# Designing a nanobody against a YdhG-like protein

Our target was a YdhG-like domain-containing protein from Bacillota: MEGNKQVFRSIDEYILQFSPAVQEKLNGLRKLIKESAPDAEEKISWQMPTFVFHGNLVHFAAHKKHIGFYPGASGIDAFKDKLSQYKGSKGAVQFPLDEPLPDELIKEIVRFRVAENKTEAEKKLKKKK

Our starting nanobody, numbered sequentially along the chain, was this: DVQLVESGGGLVQPGGSLRLSCAASGDNPFIIFRGWYRQAPGKQRELVATIIGEVLTLYADSVKGRFTISRDNAKNTVYLQMNSLRPEDTAVYYCNAVLIGADLKPSEYWGQGTLVTVSS

The two are predicted to dock like this:
Amino acid sequence: MEGNKQVFRSIDEYILQFSPAVQEKLNGLRKLIKESAPDAEEKISWQMPTFVFHGNLVHFAAHKKHIGFYPGASGIDAFKDKLSQYKGSKGAVQFPLDEPLPDELIKEIVRFRVAENKTEAEKKLKKKK
Amino acid sequence: DVQLVESGGGLVQPGGSLRLSCAASGDNPFIIFRGWYRQAPGKQRELVATIIGEVLTLYADSVKGRFTISRDNAKNTVYLQMNSLRPEDTAVYYCNAVLIGADLKPSEYWGQGTLVTVSS
């Protein structure tokens, strides 16, 4: 749909729509992801900030009282013990806006996902030739 | 499985008001309501209002100042308050939502639609 593609063209555009306090948190999260996945590409998917590295890597989105972080099932499962204090689902976790982000945990999750996507891409390359 | 059920449509005179509701079946806290779309006879479906993170609301230019989107998280329901209705608002209104799967692939959901007719 043409309208869906016109809402946001970049993560910058997305972040600018929120209050300064929320922008600070979103930019902080974005920075942690960029540092942990320097080769990942930014885009907007389904009106959400998305990082791509050999496929979808992570999504994130602001909500009323939390940031939703979407590293996928493998990212959640691998870190479930450290994530137990947060509300979540099989593929998502909620970080409250009124608390500091767990910077080191986020970096660990993203690095895990980077390694996972890289391994899968290498397997597909060997299988193809 | 998620189902979206719209309600609140009907016949109204120009200048009138209606409130549309879209309720998601089940208690899924990770469904992401995207907003409301509408399709007038002979036209393509167009975005009316979007809600992102229960905080950010965006509107088509044709409805700004007249329509308000909101969400009740406890009821897993999104609303569209439509004021100062005009004949050109006549359309079937659809609710749209996404559920991000465990594999990071989204599943998109549409309601069945609710008809709004604005006529003298």

Every verdict on binding here came from a prediction, as did every structure, and nothing was measured.

## The CDR2 and CDR3 loops

The first design combined L56->P, L58->Y and V98->I, and it ranked lower than the parent, the best design so far. In the parent's CDR2, L56 lay against target Q17 and F18 and L58 against target F8, while V98 in CDR3 touched target W46. The mutant could not be placed reliably. Proline restricts the backbone and may have distorted CDR2, but any of the mutations could have contributed.

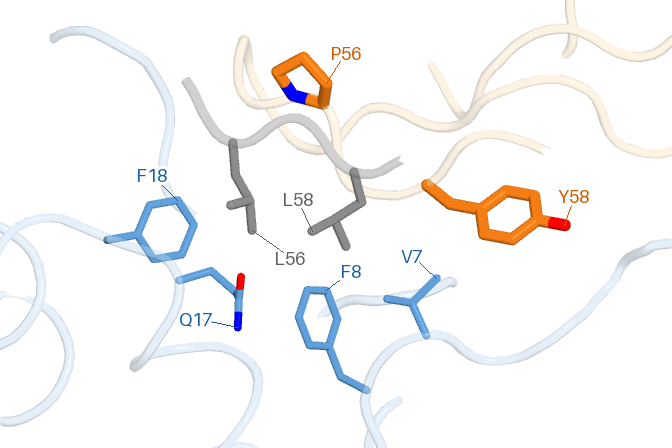
L58->Y and L56->P beside target V7, F8, Q17 and F18, with old side chains gray, new ones orange and target residues blue. Throughout, dashed lines are the polar contacts of just the one model drawn; the text counts only contacts that most of the models share.

With P29->D and A102->G, the modelled interaction got stronger, and this design became the parent. In CDR1, D29 grazed target S89, where proline had made no lasting contact. In CDR3, G102 kept alanine's backbone hydrogen bond with target A73. Elsewhere, binder L58 reached target V7, and binder R34 lost its hydrogen bond to target N4. These small changes did not clearly explain the gain.

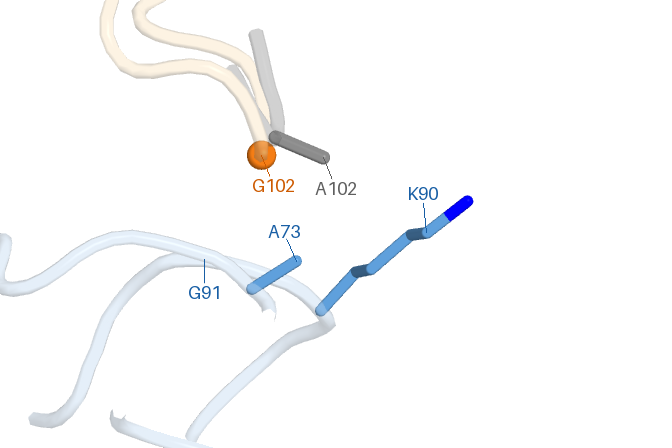
A102->G beside target A73, K90 and G91.

Next came I52->L with N96->D, which ranked lower. In CDR2, I52 had rested on target F8, Y14 and Q47, and leucine traded Y14 for V7. Binder position 96 made no stable contact either way. Moving the side chain's branch point may have spoiled the fit at 52, though that mutation was not tested alone.

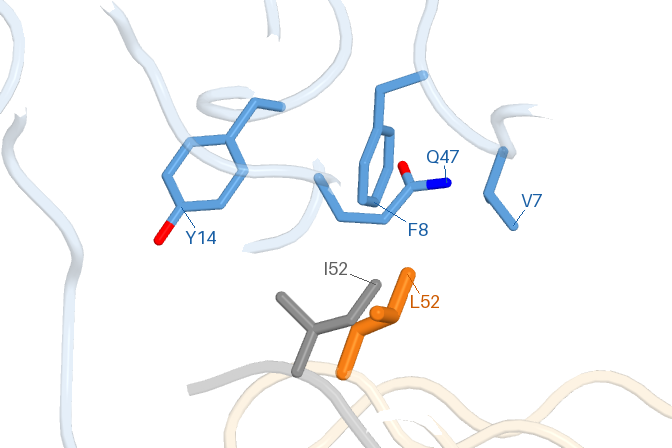
I52->L among target V7, F8, Y14 and Q47.

Pairing G102->N with P106->R made the modelled interaction far weaker. In the parent, G102 bonded to the backbone of target A73 and P106 leaned on target W46. No dependable complex emerged, so we could only suspect that the larger polar side chains disturbed the way CDR3 sat.

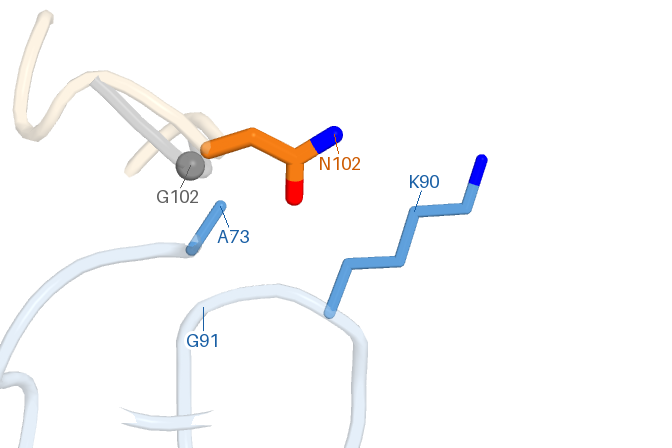
G102->N near target A73, K90 and G91.

The design carrying V55->I, V98->P and L104->Y ranked below the parent. Binder V55 had touched target F18 and K64, and binder V98 target W46. Binder L104 had nestled among target N56, L57, H59, Y70, P71 and G72, its backbone hydrogen-bonded to N56. Tyrosine might have crowded that site, or proline bent CDR3, but the predicted placement was too uncertain to tell.

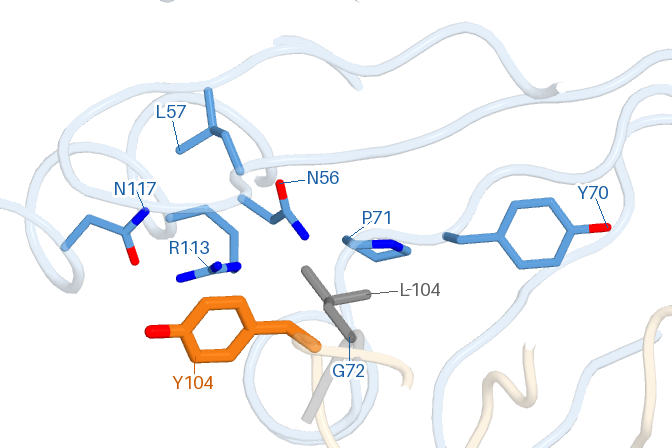
L104->Y among target N56, L57, Y70, P71 and G72.

For E54->I with V98->T, the ranking was far lower. In CDR2, E54 had lain against target H63 and hydrogen-bonded to the backbone of K64. Isoleucine removed its charge, while threonine put a hydroxyl where valine had met target W46. Either could have mattered, and there was no trustworthy structure to consult.

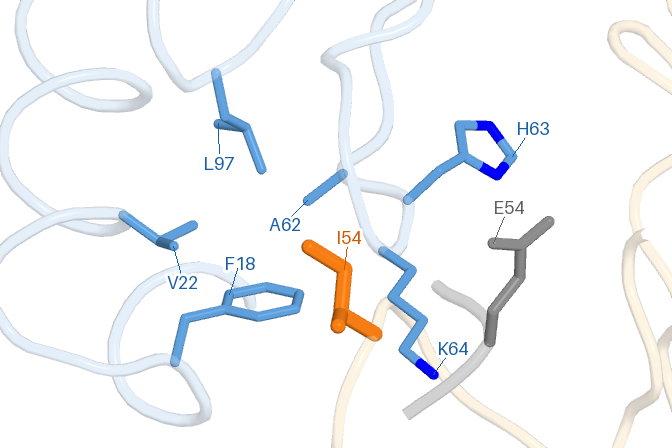
E54->I near target F18, A62, H63 and K64.

When D29->V came with G102->I, the modelled interaction weakened. Binder D29 had only brushed target S89, whereas G102 met target A73 backbone to backbone. The mutant found no convincing position. Since asparagine at 102 had also been part of a losing design, a reasonable inference was that this close approach suited a small residue.

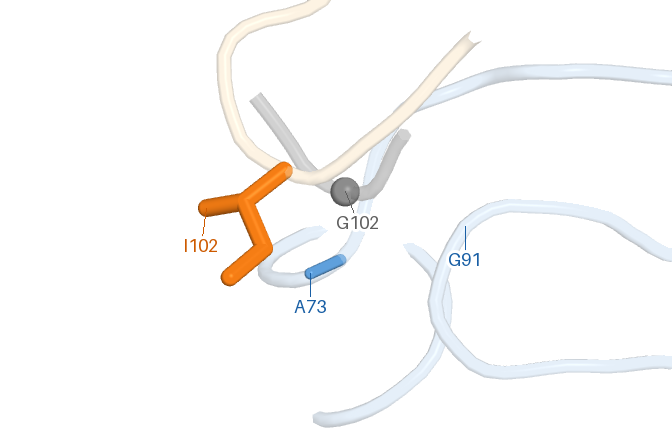
G102->I beside target A73 and G91.

Then we had E54->R on its own, and it ranked far lower. Glutamate's contacts with target H63 and K64 gave way to a complex that could not be modelled with confidence. This time the loss belonged to a single mutation. A likely reason was charge reversal, which put a long, positive side chain beside a target lysine.

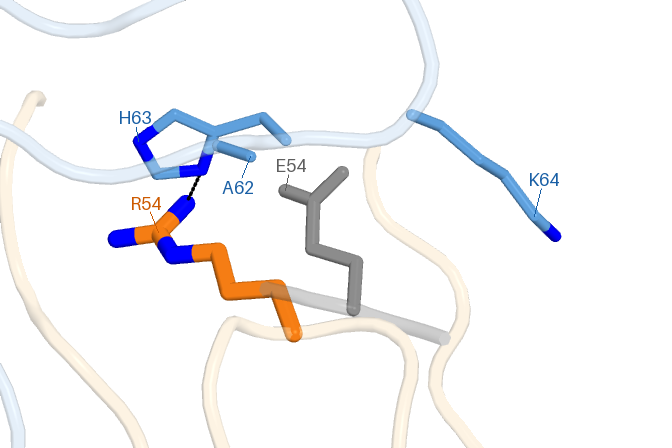
E54->R beside target A62, H63 and K64.

## Around target W46

R34->L together with N96->D left the ranking about the same, so the parent stayed. In CDR1, leucine touched target W46 as arginine had. Binder D96, at a previously idle position, formed a salt bridge with target K5, as did binder E108, and binder I52 reached target V7. Notice that new salt bridges brought no net gain, perhaps because exposed charges were already well served by water.

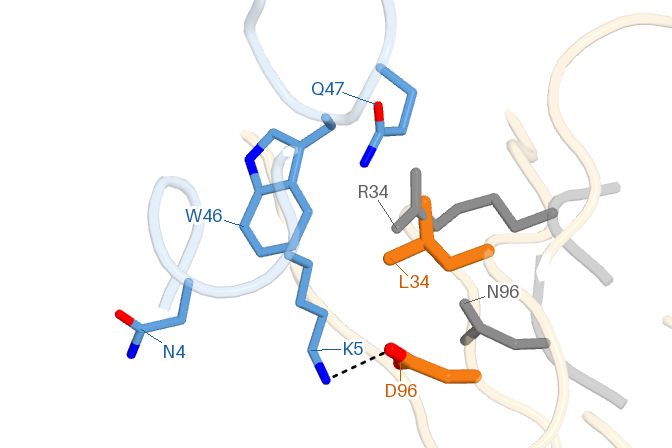
R34->L and N96->D near target N4, K5, W46 and Q47.

A design with D29->Q and N96->Y gave a weaker modelled interaction. Binder Q29 skimmed target K90 as well as S89. Binder Y96 gained contact with target W46, but binder R34 lost its own, suggesting competition for that ring. Binder F33 and V55 also picked up target Q47 and H63, respectively, so the contacts offered no simple account of the decline.

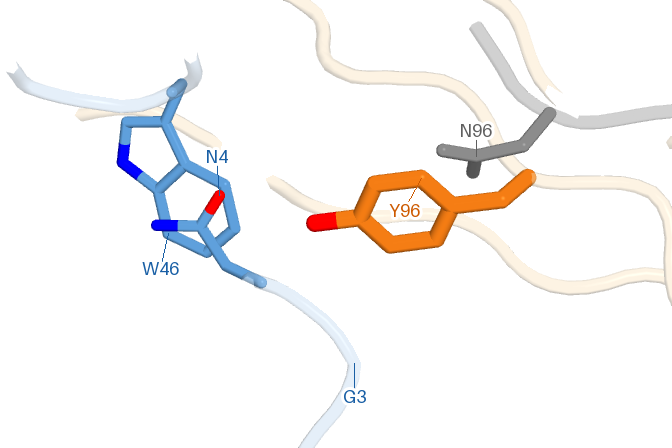
N96->Y near target G3, N4 and W46.

Further along CDR3, P106->F and E108->Q ranked higher and gave us a new parent. Where proline had touched only target W46, F106 spread across S45, W46 and H59. Binder Q108 stayed on target W46, and binder F33 replaced R34 against it, while binder I100 left target M48. The broad aromatic side chain plausibly covered this surface better, although removing the charge at 108 may also have helped.

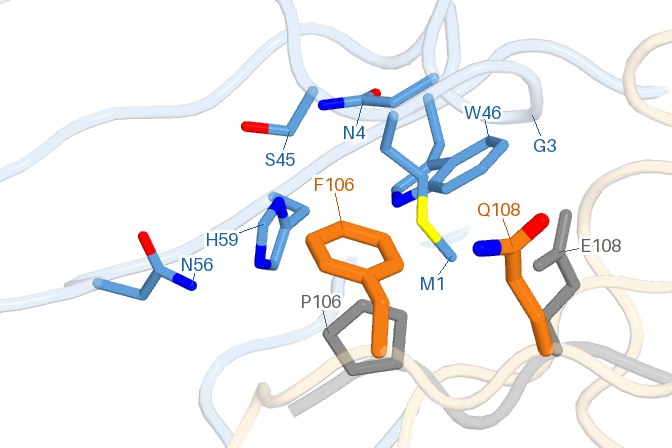
P106->F and E108->Q with target S45, W46, N56 and H59.

## CDR1, CDR2 and the neighbouring target surface

Combining E54->R, L56->Y and V98->I weakened the modelled interaction. Binder Y56 kept leucine's contacts with target F8 and Q17, and I98 remained on target W46. Binder E54 had only lightly touched target H63 and K64 in this parent, and arginine lay against F18 and H63 instead. The nanobody shifted, and its V55 lost target K64. This fitted the idea that positive charge was unwelcome at 54, without isolating it.

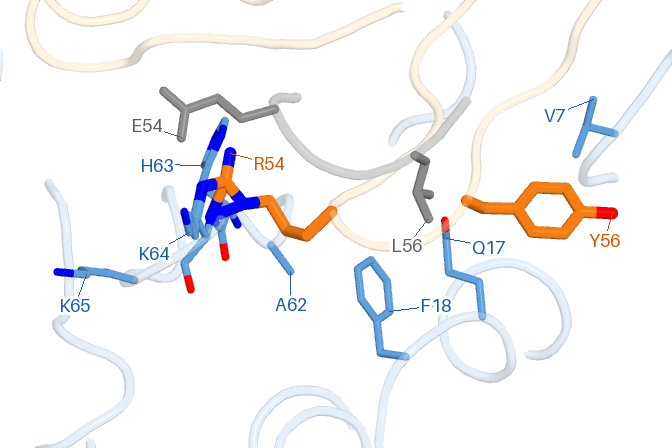
L56->Y and E54->R near target Q17, F18, H63 and K64.

With L56->I and L58->Y, the design ranked about level with the parent and was not kept. Binder position 56 held on to target F8 and exchanged Q17 for Y14 and F18. Binder position 58 kept target V7, left F8 and hydrogen-bonded to K5. Apparently this patch accepted more than one arrangement of largely hydrophobic side chains.

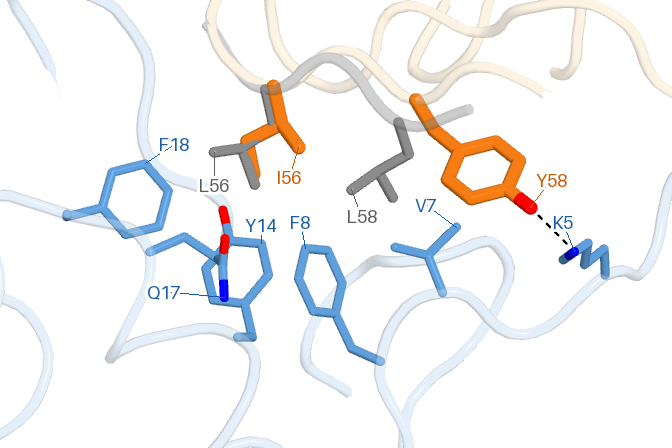
L56->I and L58->Y among target K5, V7, F8, Y14 and F18.

The lone mutation F30->Y left the modelled interaction essentially unchanged, and the parent remained. Both CDR1 rings rested on target S89 and K90, with tyrosine adding a hydrogen bond to the K90 backbone. That bond may merely have replaced one with water.

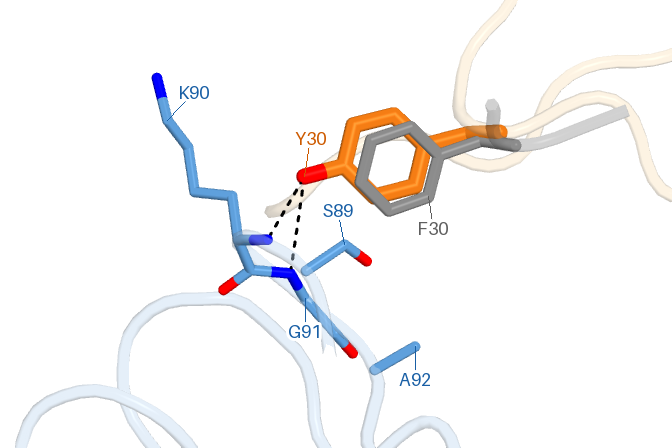
F30->Y beside target S89, K90, G91 and A92.

Another lone mutation, G53->T, strengthened the modelled interaction and was carried forward. Glycine had scarcely reached target H63, but threonine settled against it and hydrogen-bonded to the backbone of target A62. Binder E54 regained its bond to the backbone of target K64, and the backbone of binder L104 bonded to target H59. Threonine seemed to fill a gap and steady the wider interface.

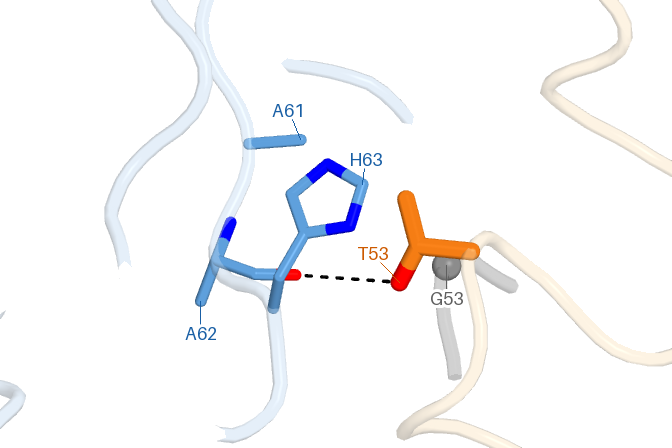
G53->T beside target A61, A62 and H63.

The combination of I32->L, I52->H and F106->V ranked far below this parent. Binder positions 32 and 52 still met target M48 and Q47, respectively, but V106 kept only target W46, giving up S45 and H59. The nanobody moved, its L58 lost target F8, and its L104 lost the bond to target H59. That pointed to a need for bulk at 106, though the other mutations could have shared the blame.

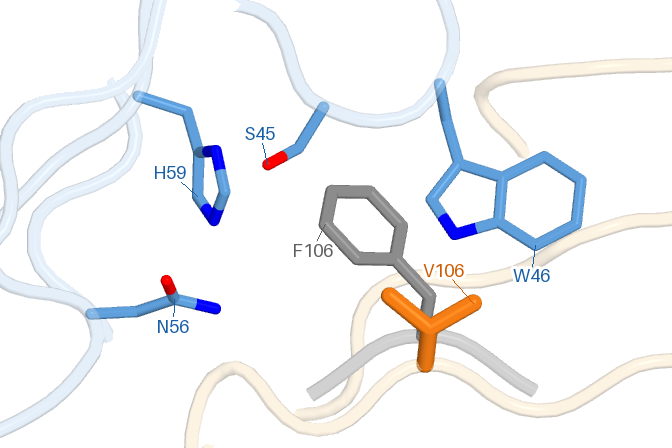
F106->V near target S45, W46, N56 and H59.

With F30->N, F33->I and E54->D, the design ranked higher, and all were kept. Binder N30 replaced the ring's packing on target S89 and K90 with a hydrogen bond to S89, and I33 stayed against target W46 and Q47. Binder D54 lost a hydrogen bond to target H63 but kept its charge, its packing on H63 and K64, and its bond to the K64 backbone. Binder L56 and L58 lost target Y14 and F8, respectively. The contacts alone did not explain the improvement.

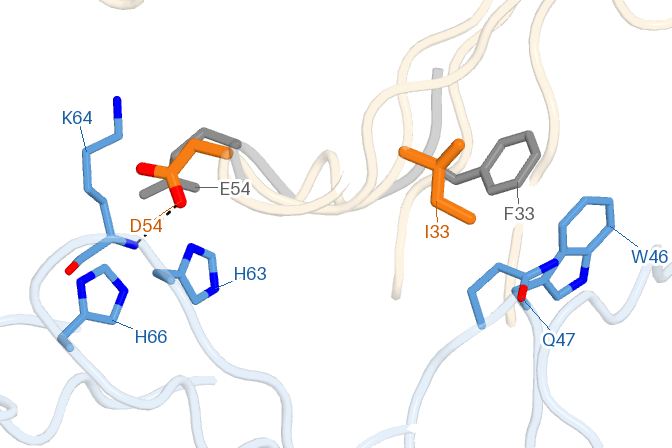
E54->D and F33->I with target W46, Q47, H63 and K64.

## The whole interface

That design was the best overall, ranking far higher than the start, with a confidently predicted interface. It carried P29->D, F30->N, F33->I, G53->T, E54->D, A102->G, P106->F and E108->Q.

Its sequence read: DVQLVESGGGLVQPGGSLRLSCAASGDNDNIIIRGWYRQAPGKQRELVATIITDVLTLYADSVKGRFTISRDNAKNTVYLQMNSLRPEDTAVYYCNAVLIGGDLKFSQYWGQGTLVTVSS

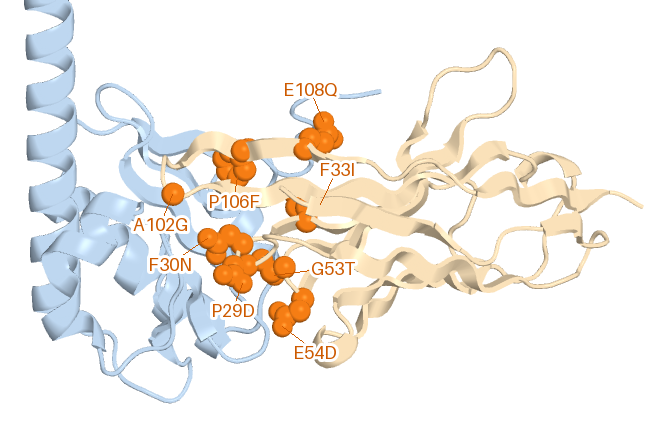
The final complex, with the target pale blue, the binder pale orange and side chains that differ from the start as orange spheres.

So what did this target want from a binder? In CDR3, the predictions favored an aromatic residue at 106, spanning target S45, W46, M48 and H59, accompanied by glutamine at 108. They favored glycine at 102, against the backbone of target A73. The best design also retained V98 on target W46, I100 on target H59 and Y70, and L104 between target N56, H59 and Y70.

In CDR2, the predictions favored threonine at 53, the only gain traced to a single mutation, and an acidic residue at 54 beside target H63 and K64. Around these, binder positions 52, 55, 56 and 58 stayed aliphatic, covering target Q47, F18, F8 and V7. In CDR1, the favored design set I32 and I33 against target W46 to M48, with a polar N30 at target S89.

The clearest thing to avoid was arginine at binder position 54. The predictions also disfavored designs with isoleucine at 54, larger residues at 102, valine at 106, tyrosine at 104, proline at 56 or replacements for I52 or V98, although each of those came with other mutations. An added hydrogen bond or salt bridge was not always enough to strengthen the modelled interaction.